Side-chain chemistry of a minibinder against a ParE-like toxin

How does a helical protein cover a surface where aromatic and aliphatic side chains lie beside hydroxyl groups and flexible positive charges? Burying the nonpolar parts pays, but each polar group stripped of water needs a new partner. That is the problem at this site on a ParE-like toxin domain-containing protein from Verrucomicrobiales.

The target sequence, which may be one domain of the protein, is: MNSSVTASFRQALAALPPQVQARAKKQYQLWSSDHWHPSLHFKRVGPYWSARVDKGYRALGLEKKGRIYWFWIGPHDEYEERI

The starting minibinder, 94 residues long, is: LSEERKQEFEKELFEELLKLYEKHKDSPKGRDLKTDMYTLYEIFQVEVEELAEREEELDAEGMGEGAEIIVEKEIEETGKDLVEIFKIVIKARQ

Backbone model:
């Protein structure tokens, strides 16, 4: 399973605190090698795929033909309203 | 694949997505559908650029007009897939 990111995802990521950006990079690398690693909490949520960046942040993706397009990253409160 | 041709495919997809959005925008979660529409449009733009790069590779291998036909067909199929995904998103938000 491959992945891509959207321009909106890159913009949202760049606006987060630096430590969250570093954690997101680590989680992306982990997802690339082991999609089902327990720390990722990688799962379907409605029409999206969800992954955990850390305690306070989540990422959302859309799947098309086995590829995940990560389109959103942000605080858990906003994630709850988005799903 | 020319920039004009890319823009034509993108406009055609956006118009189809917009028609679906307009039908459902007044549903309980309609505002999130607008964000979903633009997300699918961005995904299409990524796919079109990747296919344009593949066309250039095929042209370099000597396929010529065959490469363009193949790539344009794949762009059309990608657009159809994204429209179907949007219908699934719409249903999930009802």
């Amino acid at each position: 399973m491959n992945s891509s990111v959207t321009a909106s995802f890159r913009q949202a990521l760049a606006a987060l605190p630096p430590q969250v950006q570093a954690r997101a990079k680590k989680q992306y690398q982990l997802w690339s090698s082991d999609h089902w690693h327990p720390s990722l909490h990688f799962k379907r949520v409605g029409p999206y795929w969800s992954a955990r960046v850390d305690k306070g942040y989540r990422a959302l993706g859309l799947e098309k033909k086995g590829r995940i397009y990560w389109f959103w990253i942000g605080p858990h409160d906003e994630y709850e309203e988005r799903i | 694949l020319s920039e004009e041709r890319k823009q034509e495919f993108e406009k055609e997809l956006f118009e189809e997505l917009l028609k679906l959005y307009e039908k459902h925008k007044d549903s309980p979660k309609g505002r999130d559908l607008k964000t979903d529409m633009y997300t699918l449009y961005e995904i299409f733009q990524v796919e079109v650029e990747e296919l344009a790069e593949r066309e250039e590779e095929l042209d370099a291998e000597g396929m010529g007009e065959g490469a363009e036909i193949i790539v344009e067909k794949e762009i059309e199929e990608t657009g159809k897939d994204l429209v179907e995904i949007f219908k699934i998103v719409i249903k999930a938000r009802q």

The binder faces the target with its second and third helices. All structures and binding changes here come from computer prediction, not experiment. Each mutant is made from the running best, initially the starting design, and compared with it.

The first mutant carries I85H in helix 3, where isoleucine rests against the target's K64. The edit is predicted to weaken binding greatly, and no reliable complex emerges. Histidine is flatter and more polar, and probably fits poorly against the hydrocarbon stem of the lysine.

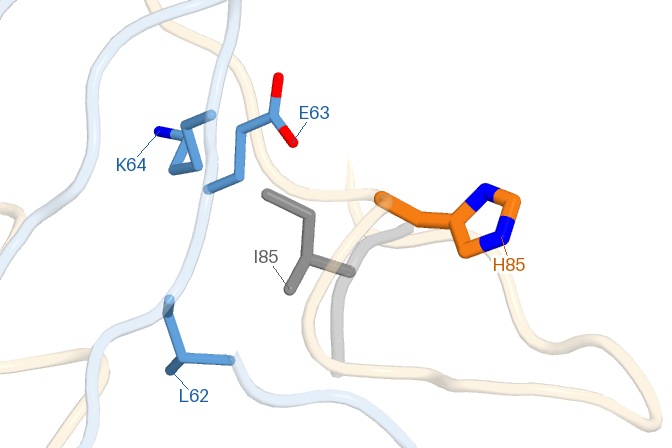
I85H with target L62, E63 and K64; close-ups show the old side chain in gray, the new one in orange and target residues in blue. The close-ups each come from a single predicted structure, whose polar contacts are dashed; some don't hold up in repeat predictions, and the text doesn't count them.

T39E changes a helix 2 threonine that lies against the target's F71. The modelled interaction gets much weaker, leaving the binder's placement uncertain. A likely cause is the cost of pulling a carboxylate out of water to sit beside a phenyl ring.

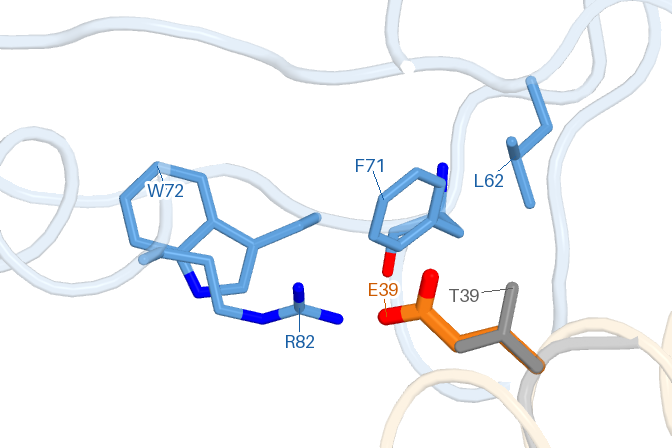
T39E, overlaid on the earlier design's pose, with target L62, F71, W72 and R82.

In helix 3, T78D replaces another residue that touches the target's K64. This mutant is predicted to bind far worse and has no dependable docked position. Aspartate might seem a natural partner for lysine, but threonine's methyl and hydroxyl groups may suit this spot better than a charge.

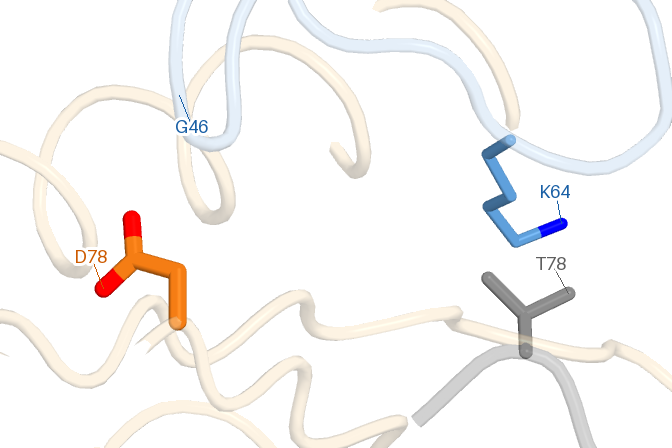
T78D, overlaid on the earlier design's pose, with target G46 and K64.

V89L lengthens a helix 3 side chain that meets P47 in a target loop. It is predicted to strengthen binding, and the mutant becomes the running best. Leucine keeps the proline contact, and its extra reach plausibly improves the fit. Elsewhere, binder T78 trades packing against target K64 for a hydrogen bond, and binder L40 eases away from target L62.

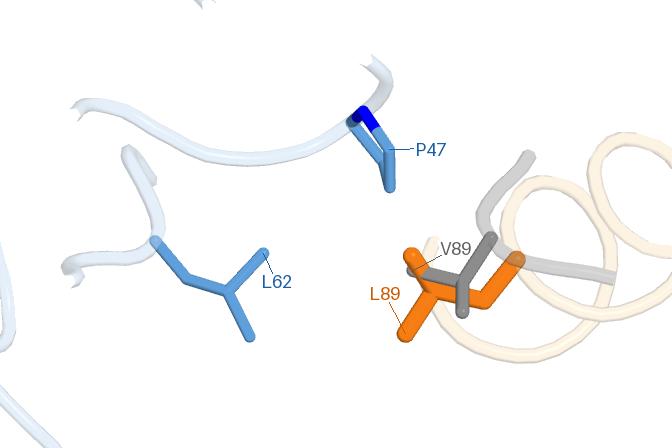
V89L with target P47 and L62.

L40K puts a charge on helix 2, where leucine now only grazes the target's L62. The edit is expected to reduce affinity. The lysine forms a hydrogen bond to target Y48 and new packing appears along the helix, but binder D36, E42 and E47 lose hydrogen bonds to target Y48, T6 and Y69, respectively. The new bond seems not to repay the disruption.

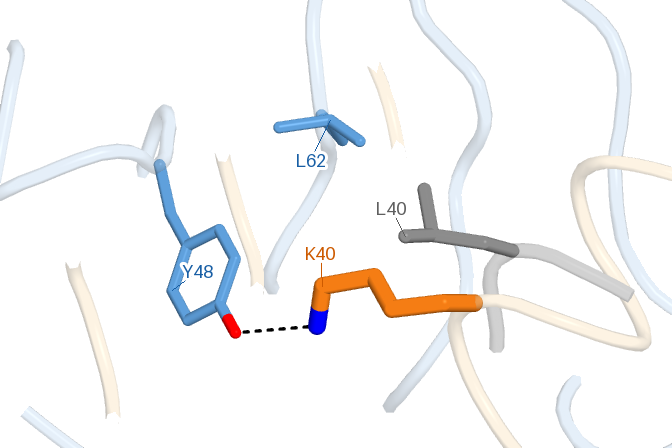
L40K with target Y48 and L62.

D36L and E47Q come together in helix 2. D36 hydrogen-bonds to target Y48, while E47 lies against target K64 and Y69, making a salt bridge with the first and a hydrogen bond with the second. The modelled interaction gets weaker. L36 hardly reaches Y48, and Q47 retains only the packing against Y69. Lost polar contacts may outweigh gains elsewhere on the helix, though neither edit can be blamed alone.

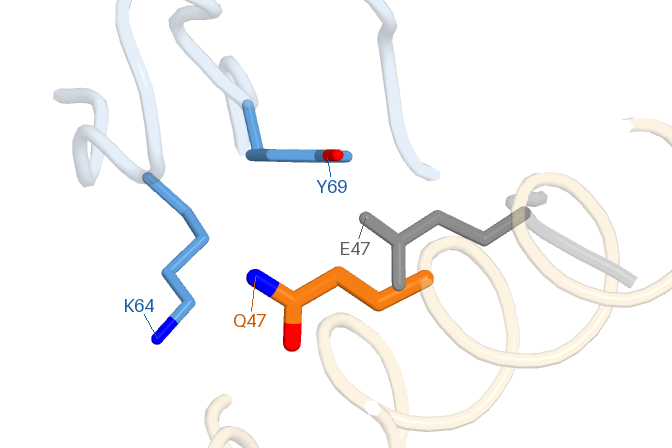
E47Q with target K64 and Y69.

E10Y sits in helix 1, where the glutamate has no lasting contact with the target. The mutant is predicted to bind worse. Tyrosine finds no steady partner either, so the contacts do not explain this result.

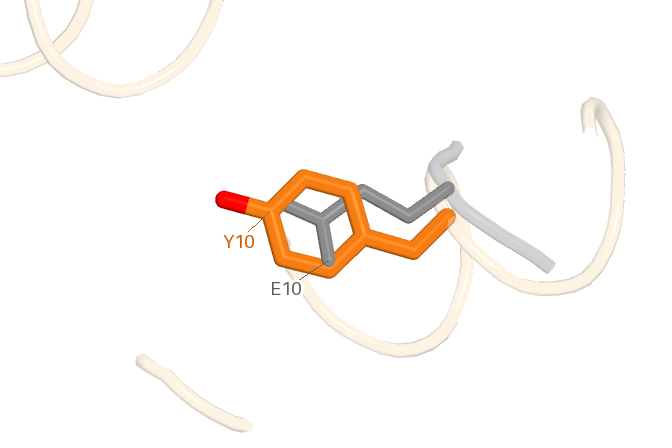
E10Y, with no target residue near enough to draw.

The next mutant combines E42T and V46T in helix 2. E42 packs against and hydrogen-bonds to target T6 and S8, including the S8 backbone, while V46 skims target S4, V5, T6 and Y69. The pair is predicted to weaken binding sharply, with no trustworthy pose. Threonine may be too short to replace glutamate's bonds, although added polarity at position 46 could also contribute.

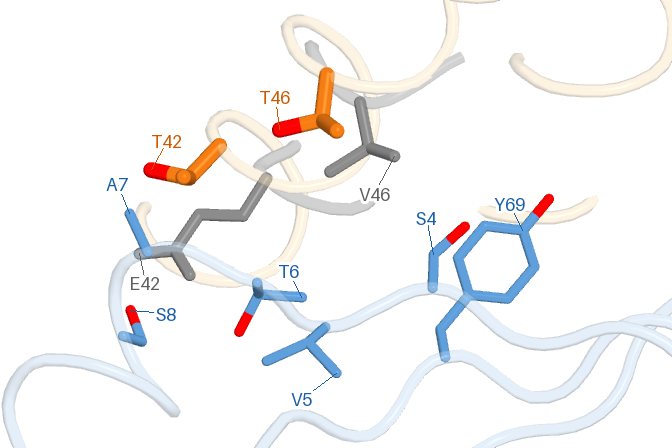
E42T and V46T with target S4, V5, T6, A7, S8 and Y69.

L89R exchanges the helix 3 leucine on target P47 for arginine. This is expected to reduce affinity greatly, and the complex cannot be placed with confidence. A proline ring offers nothing to satisfy a charged group, which probably makes arginine a poor neighbor.

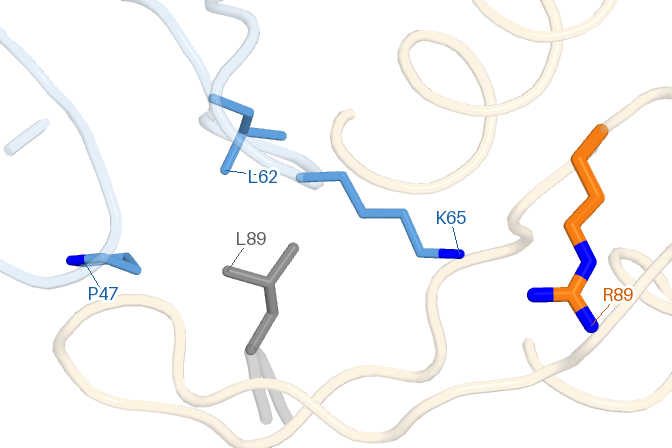
L89R, overlaid on the earlier design's pose, with target P47, L62 and K65.

E42H with V46L again alters the glutamate bonded to target T6 and S8 and the lightly engaged valine one turn along. The modelled interaction gets far weaker, and no clear arrangement remains. Histidine may fail to reproduce the carboxylate's bonds, or leucine may crowd the target's surface.

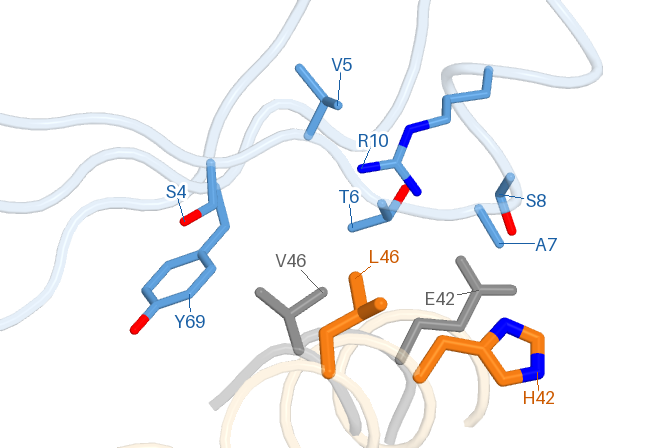
E42H and V46L with target S4, V5, T6, A7, S8, R10 and Y69.

T35W and E42S change a helix 2 threonine that brushes target R82 and the same glutamate at target T6 and S8. The mutant is predicted to bind much worse, without a settled pose. Serine probably cannot span the gap that glutamate does, but the bulky tryptophan is also a suspect.

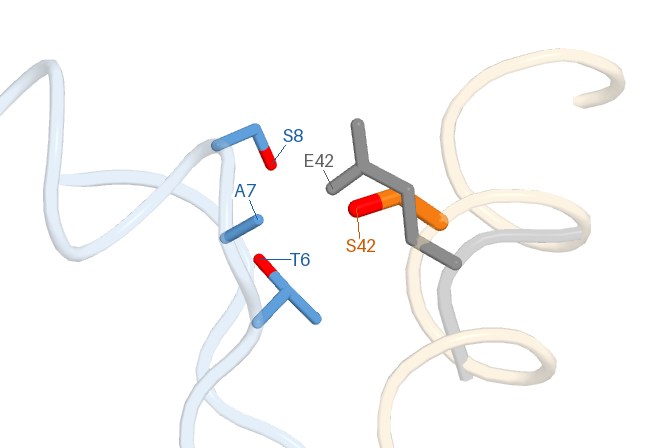
E42S with target T6, A7 and S8.

E42L and L89F affect both contact helices, replacing the partner of target T6 and S8 and the leucine on target P47. Together they are expected to reduce affinity severely, and the binding geometry is unresolved. Leucine's side chain cannot form hydrogen bonds, and phenylalanine may be too large beside the proline. Their effects cannot be separated.

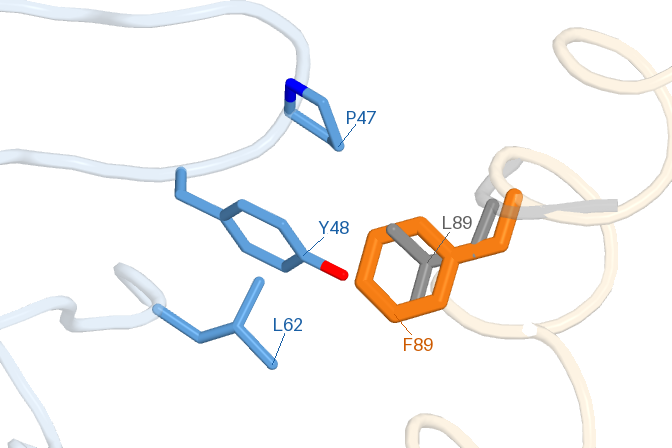
L89F, overlaid on the earlier design's pose, with target P47, Y48 and L62.

E47I removes the helix 2 glutamate that has a salt bridge to target K64 and a hydrogen bond to target Y69. The modelled interaction gets stronger, so E47I joins V89L in the running best. Isoleucine still packs against both residues, suggesting that nonpolar cover matters more here than charge pairing. On the binder, T39 gains a hydrogen bond to target R82, E42 gains one to the backbone of target A7, and I43 reaches target F71. These gains may help offset lost hydrogen bonds to target Y48, T6 and K64.

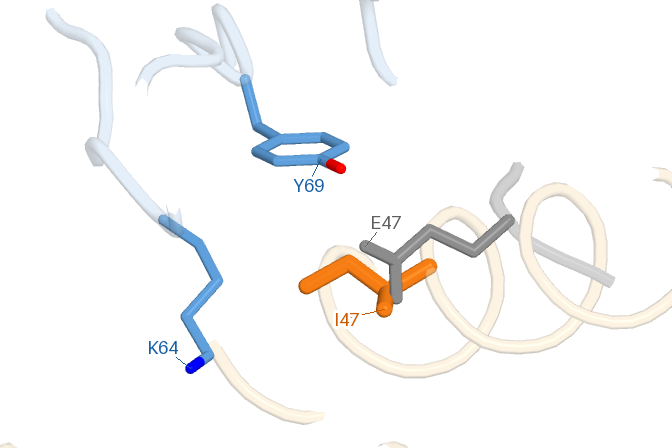
E47I with target K64 and Y69.

D36Y and E74Y turn two acids into tyrosines. D36 in helix 2 now has only a glancing contact with target Y48, while E74 in helix 3 leans on target K65 and forms a salt bridge with it. The edits are predicted to weaken binding greatly, leaving no credible pose. Loss of the charge pair, the bulk of the rings, or both could be responsible.

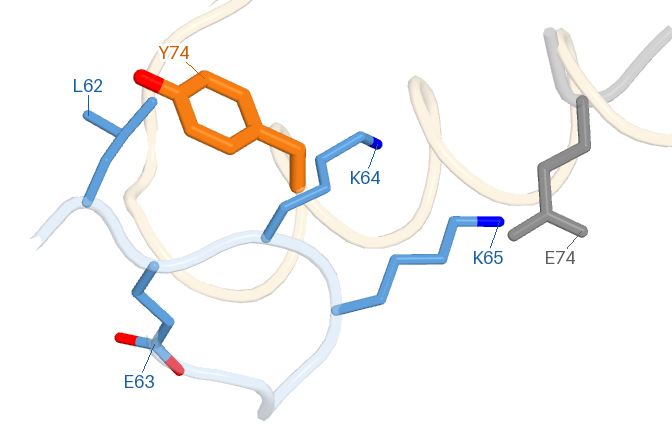
E74Y, overlaid on the earlier design's pose, with target L62, E63, K64 and K65.

E42D shortens the helix 2 glutamate, which at this stage touches target T6 and S8 and hydrogen-bonds to the S8 side chain and the backbone of A7 and S8. The mutant is predicted to bind worse. Aspartate keeps the T6 contact and the bond to the S8 side chain but loses the backbone bonds. Since this lone edit preserves charge, reach appears to matter.

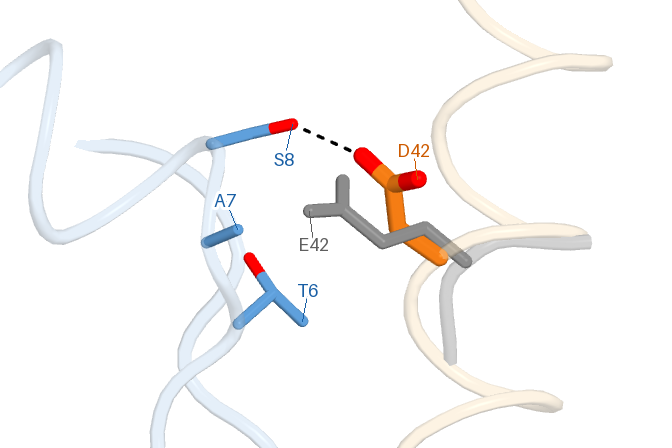
E42D with target T6, A7 and S8.

L89M replaces the helix 3 leucine, which now lies against both P47 and Y48 of the target. The modelled interaction gets weaker. Methionine keeps both contacts, but binder E42 loses its backbone bonds to target A7 and S8, and binder R93 comes near the like charge of target R82. The branched, less flexible leucine may seat the whole binder better.

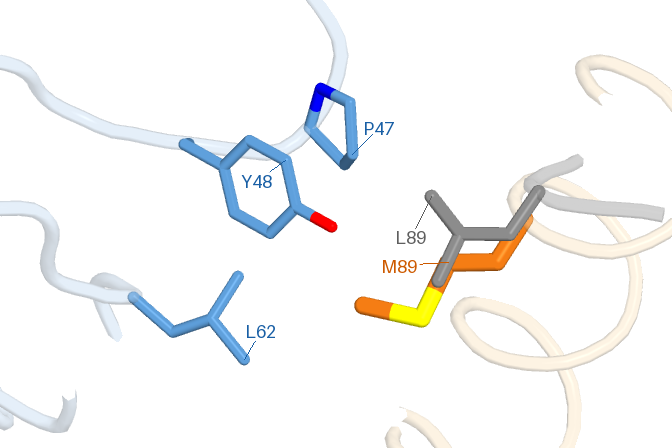
L89M with target P47, Y48 and L62.

T39I alters the helix 2 threonine that contacts target F71 and hydrogen-bonds to target R82. The edit is expected to reduce affinity. Isoleucine stays against the ring but has no hydroxyl to offer the arginine. Taken with T39E, this suggests a position suited to a small, neutral, polar side chain.

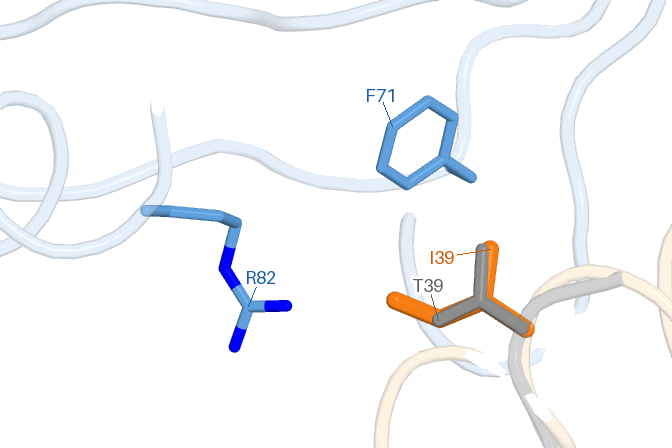
T39I with target F71 and R82.

D32Q and A92L lie at the rim of the interface. D32 in helix 2 just reaches target E81, and A92 in helix 3 has no steady partner. The mutant is predicted to bind better, and both edits are kept. Q32 still only brushes E81, and L92 lightly meets target G46 and P47. Binder D36 regains its hydrogen bond to target Y48 and binder R93 gains one to the backbone of target I83, while binder I47 and T78 stop packing against target K64. Relief of repulsion between acids or extra cover for the loop could explain the gain, but neither edit is tested alone.

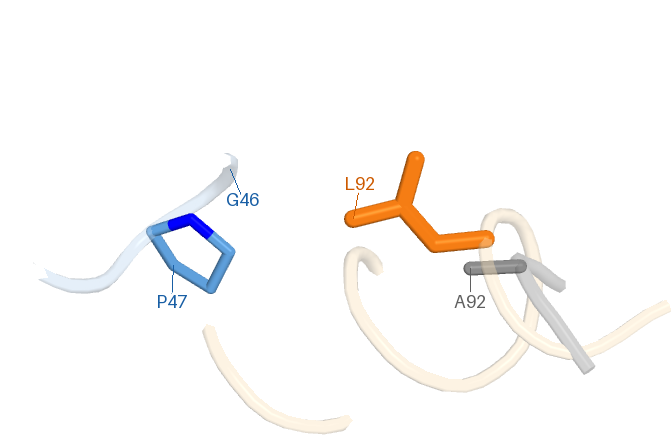
A92L with target G46 and P47.

The overall best design carries D32Q, E47I, V89L and A92L. It is predicted to bind far better than the start, with a confidently modelled interface.

Its sequence is: LSEERKQEFEKELFEELLKLYEKHKDSPKGRQLKTDMYTLYEIFQVIVEELAEREEELDAEGMGEGAEIIVEKEIEETGKDLVEIFKILIKLRQ

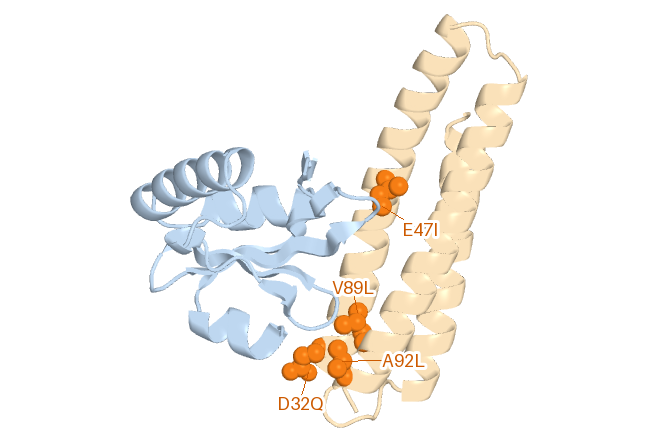
The whole final complex, with the target in pale blue, the binder in pale orange and side chains that differ from the start as orange spheres.

For this target, the predictions favor a core of branched aliphatic side chains. On helix 2, I43, V46 and I47 gather around target Y69, with I43 also covering L62 and F71. On helix 3, I85 and L89 share target P47 and extend to L62 and Y48, respectively. Leucine is preferred at binder position 89 over valine, methionine and arginine, and threonine at 39, beside target F71, over isoleucine and glutamate. At the rim, binder Q32 and L92 are favored as a pair.

Around this core, the predictions favor polar groups long enough to reach their partners, most clearly binder E42 at the target's T6, A7 and S8. The best model also pairs binder E50, E74 and D81 with target R67, K65 and K64, binder D36 with target Y48, and binder R93 with the backbone of target R82 and I83, though none of these is tested singly. The predictions argue against new charges at binder positions 39, 40, 78 and 89, histidine at 85, and a shorter acid at 42. A nearby target lysine is not, by itself, a reason to place an acid.